Shaping a minibinder against a Bacteroidaceae ferredoxin-type protein

The surface covered by the binder combines loops bearing threonine, cysteine, alanine, phenylalanine and arginine with a helix that carries two acidic side chains. It belongs to the target, a 4Fe-4S ferredoxin-type domain-containing protein from Bacteroidaceae, and the sequence here may be just one domain of it. All structures and binding effects below are inferred by computation rather than observed.

Target sequence: MEKKEILDNQKSDPRPVGRWIIYIDKCTGCGECVDVCSLGLLYIENEKVKMKEERYCSECEDCARACAFRAITFR

Starting binder, 78 residues: PLAELRRRAADILLAGVRNNPNISEEKRRRRIRNVKRARDTPEGYRMMRVIAYKLRDAGDIDTFDRATALIDRIEALQ

Co-folded model of the target and the binder:
């Protein structure tokens, strides 16, 4: 049991998160960044963009380039 | 003159978005909403420019050229 749990944790360990940054005050919910994310990770909720499963993000930065208001950055 | 320029740029973009056959209906509805919102805000020329480039990429170079000429004037006056 402990070996399975350890293997499952290692197998499921994600890449670090928190590198995709959204400045909520600049985001209008326009949706253009959602269109350019080839991995389908972005969505609009309550007129603001959010990212699901950030661990899968390739950090290609297409969403930041598509944002008319420069609301998305990577750190 | 800013309000008139914004209305004219938005009208050009709306016609292009409504009539372009290479835009999905989901993107069409969203871009129409976004142009209408952009018309009424000082920073909206940035959104209108993004949509102009999307129309160019979808093959509508004439709409792109006409809209960007007005958007450049809007940016210069703000």
């Amino acid at each position: 049991m402990e070996k399975k749990e350890i293997l499952d944790n290692q197998k499921s360990d994600p890449r670090p998160v928190g590198r995709w940054i959204i400045y909520i005050d600049k985001c209008t919910g326009c949706g253009e960044c959602v269109d350019v994310c080839s991995l389908g990770l972005l969505y609009i909720e309550n007129e603001k963009v959010k990212m699901k499963e950030e661990r899968y993000c390739s950090e290609c930065e297409d969403c930041a380039r598509a944002c008319a208001f420069r609301a998305i950055t990577f750190r | 003159p800013l309000a008139e320029l914004r209305r004219r740029a938005a009208d050009i973009l709306l016609a292009g978005v409504r009539n372009n056959p290479n835009i999905s209906e989901e993107k069409r509805r969203r871009r129409i909403r976004n142009v209408k919102r952009a018309r009424d805000t000082p920073e909206g020329y940035r959104m209108m420019r993004v949509i102009a480039y999307k129309l160019r990429d979808a093959g509508d170079i004439d709409t792109f050229d006409r809209a960007t000429a007005l958007i450049d004037r809007i940016e210069a006056l703000q």

Mutations are always in the binder. Each mutant is made from, and compared with, the parent sequence, meaning the best design so far.

What happens to binding if we go with R31H + T41M + I71T? The starting binder has no reliable placement on the target, so no contacts can be assigned to its Arg31 (helix 2), Thr41 (the following loop) or Ile71 (helix 4). Predicted binding improves greatly, and this mutant becomes the parent sequence. Met41 rests against target Thr28 and Phe69, His31 grazes target Glu32, and Thr71 makes no lasting contact. A flexible, nonpolar methionine suits an aromatic ring and may explain the gain, though the three mutations are not separated.

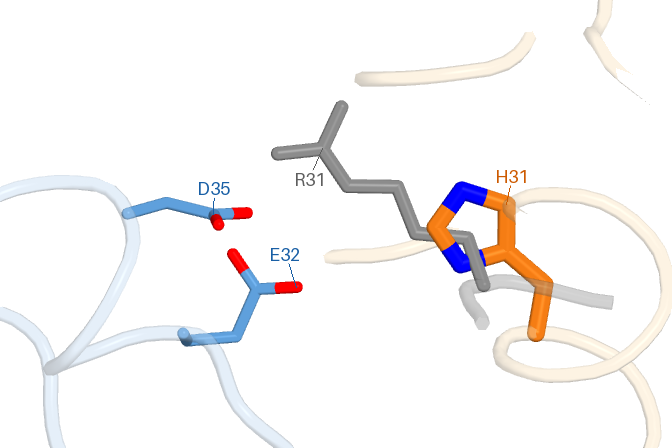
R31H beside target Glu32 and Asp35, with the old side chain in gray, the new one in orange and target residues in blue. Only one of the repeated predictions is pictured each time, with dashes for its possible hydrogen bonds; the text goes by what most predictions agree on, which may be fewer bonds.

Would H31F + R33H + K54H disrupt binding to the target? His31 grazes target Glu32, Arg33 hydrogen-bonds to the backbone of target Thr28 and pairs with target Glu47, and Lys54 in helix 3 forms a salt bridge with target Glu32. Yes, binding is predicted to be severely disrupted. No dependable complex emerges, perhaps because histidine, short and mostly uncharged, is a poor substitute in either salt bridge.

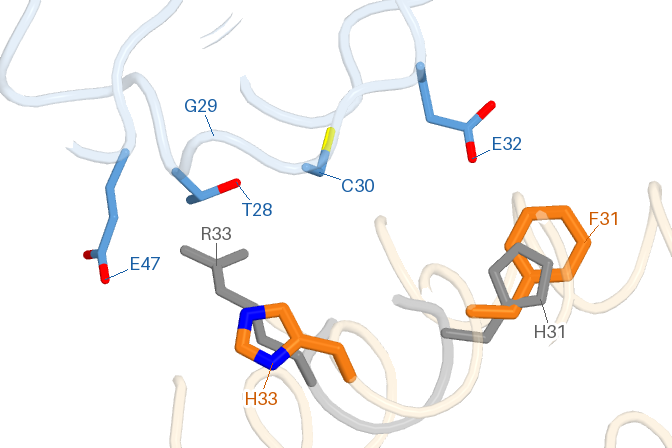
R33H and H31F near target Thr28, Cys30, Glu32 and Glu47.

Would the E43M + K54R mutant outcompete the parent sequence for the target? The binder's loop residue Glu43 lies against target Phe69, and Lys54 pairs with target Glu32. No, it is expected to lose by a wide margin. Its placement becomes uncertain, which the contacts do not readily explain, since arginine keeps the charge and methionine should suit a ring.

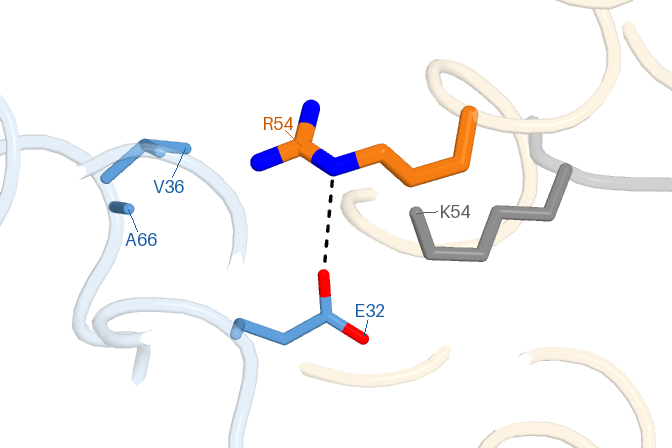
K54R with target Glu32, Val36 and Ala66.

Tighter or looser binding after R18K + V50S + K54I? Arg18 in helix 1 has no regular partner on the target, while Val50 and Lys54 in helix 3 both meet target Glu32. Looser, the prediction says. The binder shifts: Ser50 sits against target Ala66, Ile54 only brushes target Glu32 and Asp35, and Lys18 stays free. Binder His31 and Asn34 gain hydrogen bonds to target Glu32, but Lys27 loses its salt bridge to target Asp35, and Arg30 lets go of target Cys30 and Glu32. The new contacts apparently fail to repay those lost.

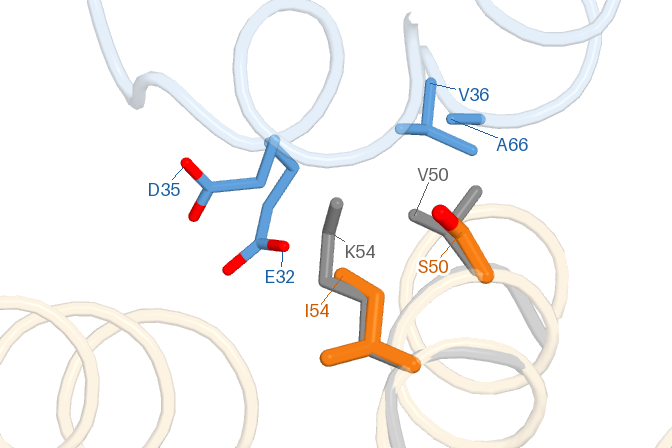
V50S and K54I near target Glu32, Asp35 and Ala66, with the old binder laid onto the new pose.

Does R30S + R37S disrupt the binder's association with the target? In helix 2, Arg30 forms salt bridges with target Glu32 and Asp35, lies against target Gly31 and hydrogen-bonds to the backbone of target Cys30. Arg37 touches target Thr28 and pairs with target Glu47. Yes, modelled association is badly disrupted. No clear binding position remains, probably because serine has neither the reach nor the charge to engage these acids.

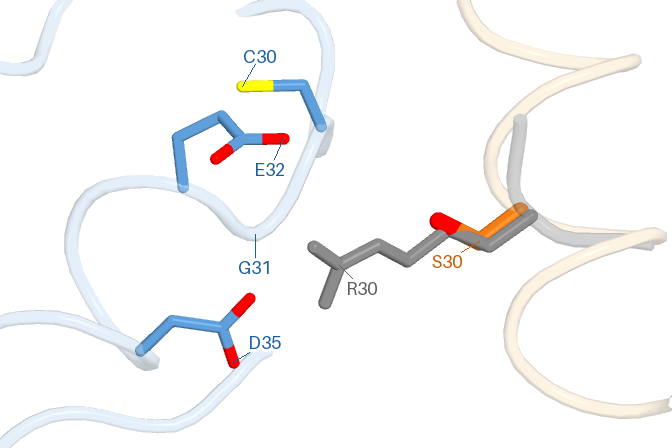
R30S with target Cys30, Gly31, Glu32 and Asp35.

What happens to binding with M41V + R46I? Met41 covers target Thr28 and Phe69. Arg46 in helix 3 leans on target Ala68 and hydrogen-bonds to its backbone, despite the like charge of target Arg70 nearby. Predicted binding gets much weaker, and the binder cannot be placed with confidence. Isoleucine's side chain cannot donate that hydrogen bond, and valine may fall short of the ring.

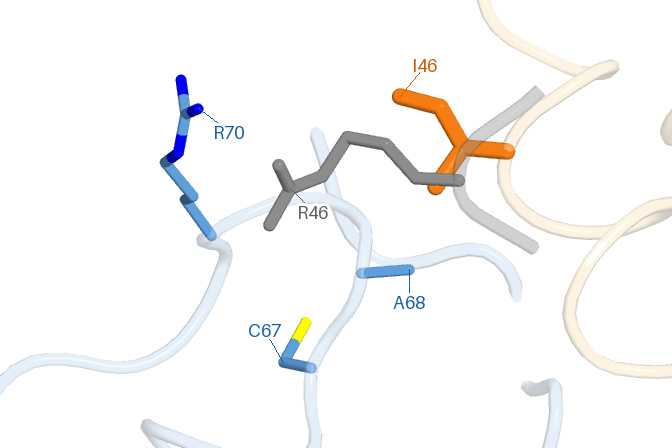
R46I with target Cys67, Ala68 and Arg70.

Would M41Y + G44Y + R46Q disrupt binding? Met41 contacts target Thr28 and Phe69, Gly44 in helix 3 skims that same ring, and Arg46 holds the backbone of target Ala68. Yes, computed binding suffers greatly, with no settled arrangement. Two tyrosines may crowd target Phe69, while glutamine may lack arginine's reach.

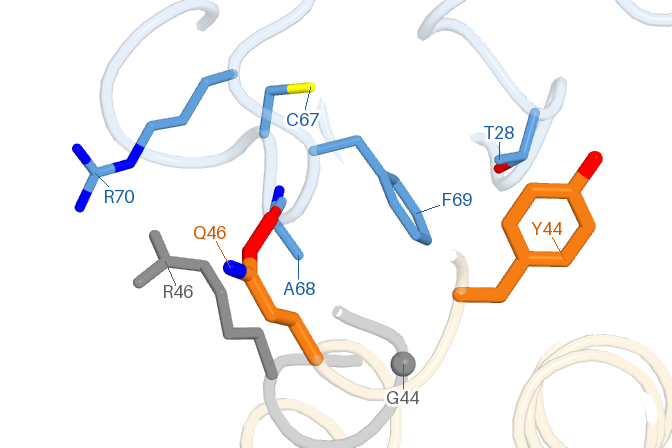
R46Q and G44Y near target Thr28, Ala68, Phe69 and Arg70.

Would the R30V + R46S mutant outcompete the parent sequence? Both arginines hydrogen-bond to the target backbone, at Cys30 and Ala68 respectively, and Arg30 also pairs with target Glu32 and Asp35. No, it is predicted to lose heavily. It finds no convincing fit, plausibly because two short, neutral side chains give up anchors on both helices at once.

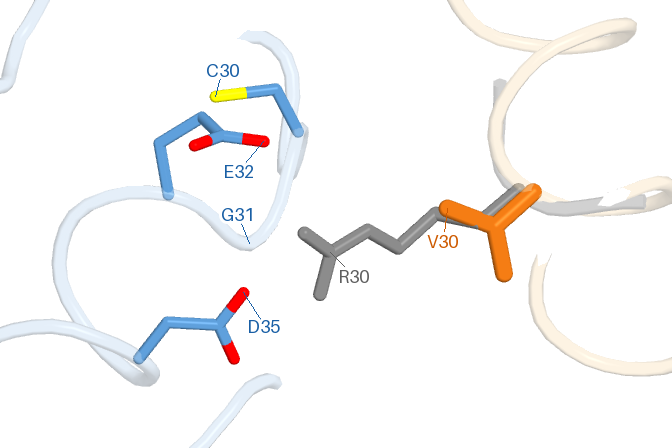
R30V near target Cys30, Glu32 and Asp35, with the mutant laid onto the parent's pose.

Tighter or looser binding after M41D + R46Y + K54A? Met41 lies on target Thr28 and Phe69, Arg46 bonds to target Ala68, and Lys54 pairs with target Glu32. Far looser in the model, with no trustworthy placement. Aspartate brings charge to a largely nonpolar contact and alanine cannot form a salt bridge, so either could add to the cost of losing the arginine.

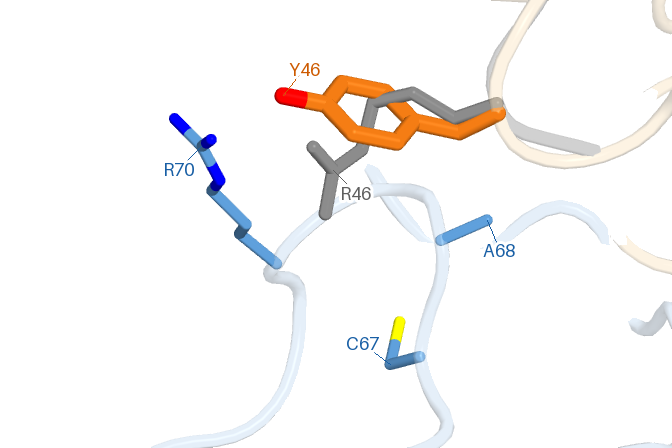
R46Y near target Cys67, Ala68 and Arg70, with the mutant laid onto the parent's pose.

Does K27R + R33I + G44A disrupt association with the target? Lys27 in helix 2 pairs with target Asp35, Arg33 engages target Thr28 and Glu47, and Gly44 skims target Phe69. Yes, predicted association falls sharply, and the complex is poorly defined. Losing the polar contacts of Arg33 is a plausible cause, although the added bulk at binder positions 27 and 44 could also matter.

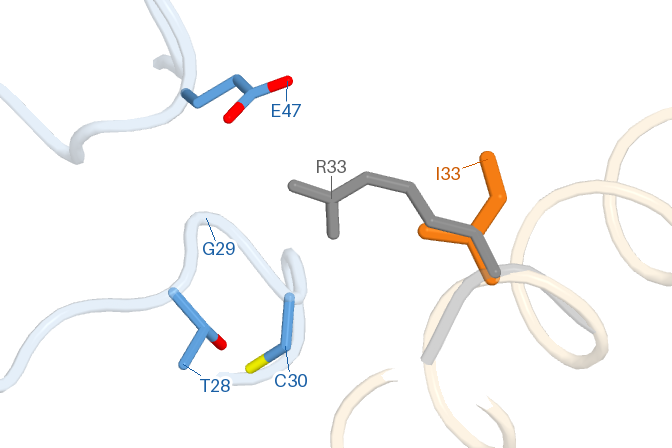
R33I near target Thr28, Cys30 and Glu47, with the mutant overlaid on the parent's pose.

What happens to binding if we go with V50Y + K54M + T71V? Val50 nestles against target Glu32, Lys54 complements that acid's charge, and Thr71 has no stable target contact. Binding is expected to get much weaker. The binder's position is left in doubt; tyrosine may be too large beside the glutamate, and methionine removes a positive charge there.

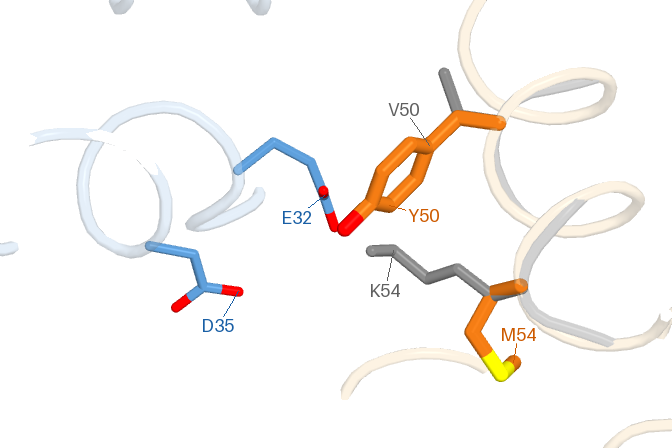
V50Y and K54M near target Glu32 and Asp35, with the mutant overlaid on the parent's pose.

Would M41T + R46V + M47G disrupt binding? Met41 meets target Thr28 and Phe69, Arg46 holds target Ala68, and Met47 in helix 3 spans target Cys30, Ala68 and Phe69. Yes, modelled binding is severely disrupted, leaving no reliable complex. Shrinking all three probably strips away much of the packing, and glycine may also loosen the helix.

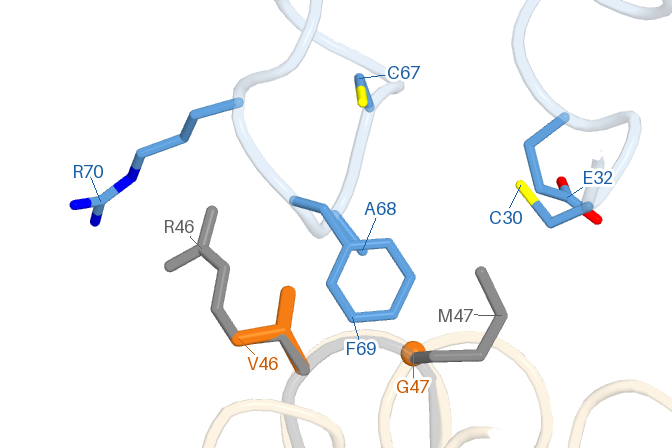
M47G and R46V near target Cys30, Ala68, Phe69 and Arg70, with the mutant laid onto the parent's pose.

Would the E26K + M41N + R46M mutant outcompete the parent sequence? Glu26 in helix 2 makes no persistent target contact, whereas Met41 covers target Thr28 and Phe69 and Arg46 bonds to target Ala68. No, the prediction puts it far behind, without a clear binding position. Polar asparagine likely suits the ring poorly, and methionine keeps much of arginine's length but none of its side-chain hydrogen-bond donors.

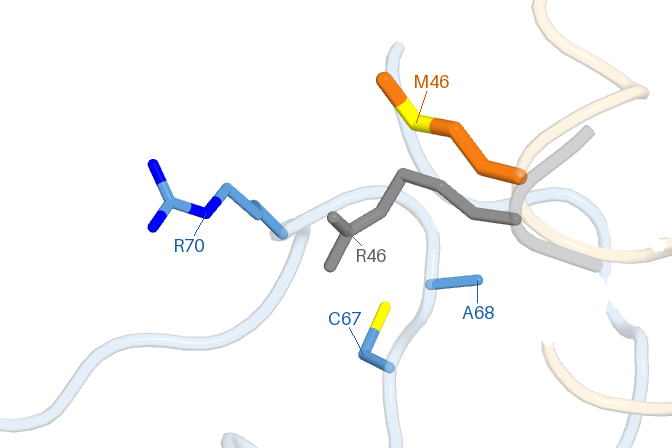
R46M with target Cys67, Ala68 and Arg70.

Tighter or looser binding after E43D + M47F + V50G? Glu43 rests on target Phe69, Met47 on target Cys30, Ala68 and Phe69, and Val50 on target Glu32. Looser, as computed. Phe47 keeps the methionine's partners and adds target Glu32, but Asp43 only brushes target Ala68 and Phe69, and Gly50 loses contact. Shortening two side chains may cost more than the new ring supplies.

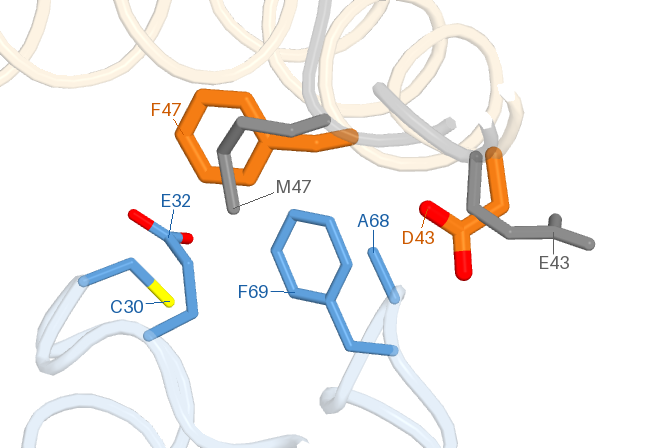
M47F and E43D with target Cys30, Glu32, Ala68 and Phe69.

Does L14I + E43M disrupt the binder's association with the target? Leu14 in helix 1 has no consistent target contact, and Glu43 lies against target Phe69. No, association is predicted to be promoted, and this mutant becomes the parent sequence. Ile14 remains out of contact, while Met43 meets the same ring, probably a better match than a charged glutamate. This casts suspicion on K54R in the earlier E43M + K54R mutant, though L14I could be helping indirectly here.

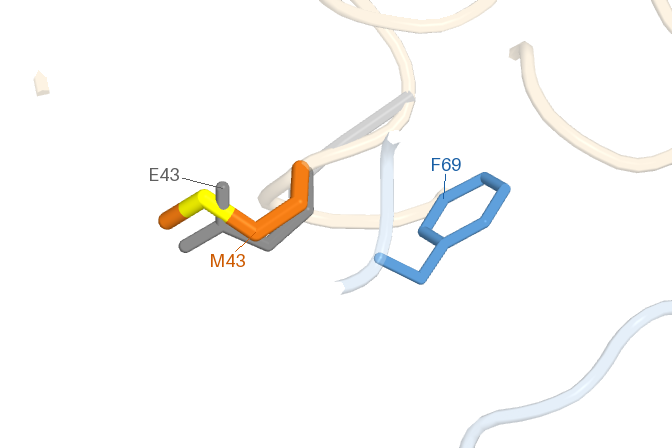
E43M beside target Phe69.

What happens to binding with N34W + M41L? Asn34 in helix 2 sits against target Cys30 and hydrogen-bonds to its backbone, while Met41 covers target Thr28 and Phe69. Predicted binding gets far weaker, and no convincing fit survives. Tryptophan may be too bulky so near the target backbone, and branched leucine may not reproduce methionine's shape.

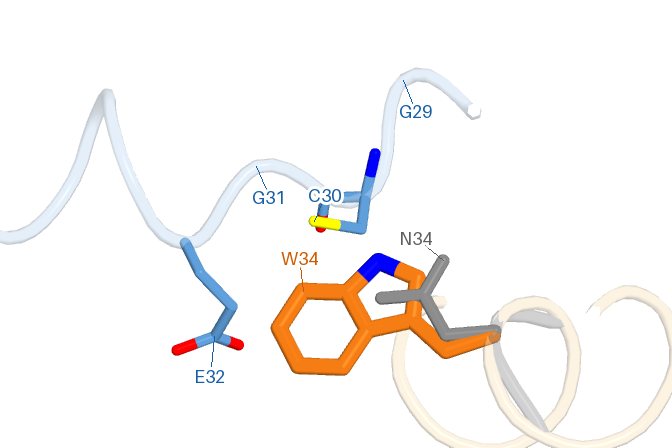
N34W near target Gly29, Cys30, Gly31 and Glu32, with the mutant overlaid on the parent's pose.

Would V50I + I61H disrupt binding? Val50 touches target Glu32, and Ile61 in helix 4 makes no lasting target contact. No, it enhances modelled binding, and both mutations join the parent sequence. Ile50 stays against target Glu32 and His61 remains free. Elsewhere, Met43 now reaches target Arg70, and Arg46 adds a hydrogen bond to the backbone of target Cys67. The slightly larger isoleucine may seat helix 3 better, though its effect is not isolated.

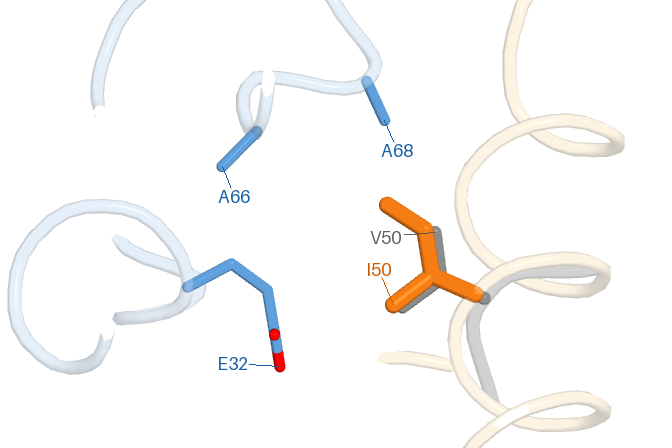
V50I with target Glu32, Ala66 and Ala68.

Would the R30Y + M43I mutant outcompete the parent sequence? Arg30 engages target Cys30, Gly31, Glu32 and Asp35, while Met43 lies across target Phe69 and Arg70. No, it is expected to lose badly, and its placement is uncertain. Tyrosine cannot replace the salt bridges, and isoleucine may lack methionine's reach.

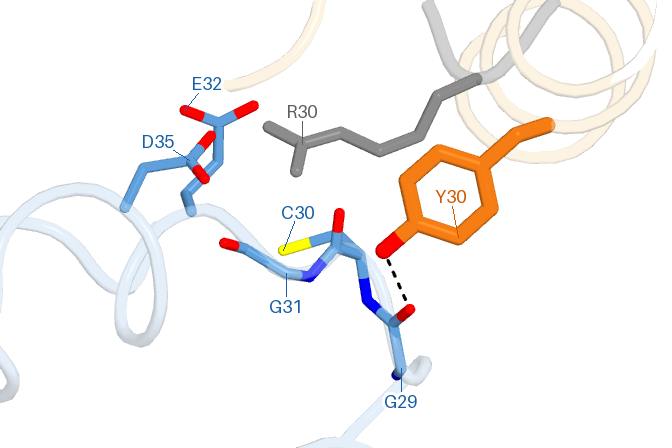
R30Y with target Cys30, Gly31, Glu32 and Asp35.

The best design overall carries L14I + R31H + T41M + E43M + V50I + I61H + I71T. It is predicted to bind far better than the starting binder, with a confidently modelled interface.

Final sequence: PLAELRRRAADILIAGVRNNPNISEEKRRRHIRNVKRARDMPMGYRMMRIIAYKLRDAGDHDTFDRATALTDRIEALQ

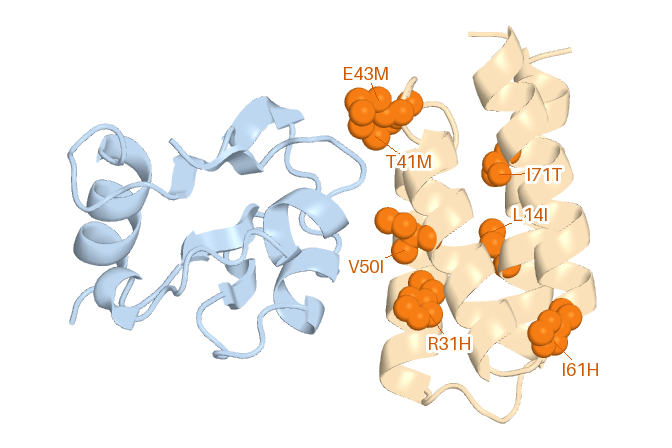
The whole final complex, with the target in pale blue, the binder in pale orange and side chains that differ from the start as orange spheres.

The predictions favor a binder that meets the target's acidic helix with positive charge: Lys27 for target Asp35, Lys54 for target Glu32, and Arg30 for both. They also favor hydrogen-bond donors facing the target's loop backbone, with Arg30 and Asn34 at target Cys30, Arg37 at target Thr28, and Arg46 at target Cys67 and Ala68. Around target Phe69 they favor nonpolar packing from binder Ala38 and the flexible Met41, Met43 and Met47, while binder position 50 does best with a medium-sized aliphatic side chain such as isoleucine against target Glu32.

Because the mutations all come in groups, the warnings are tentative for any single position. The predictions disfavor replacing the binder's interface arginines or Met41, swapping Lys54 even for arginine, adding bulk at Asn34 or Gly44, and making position 50 either tiny or aromatic.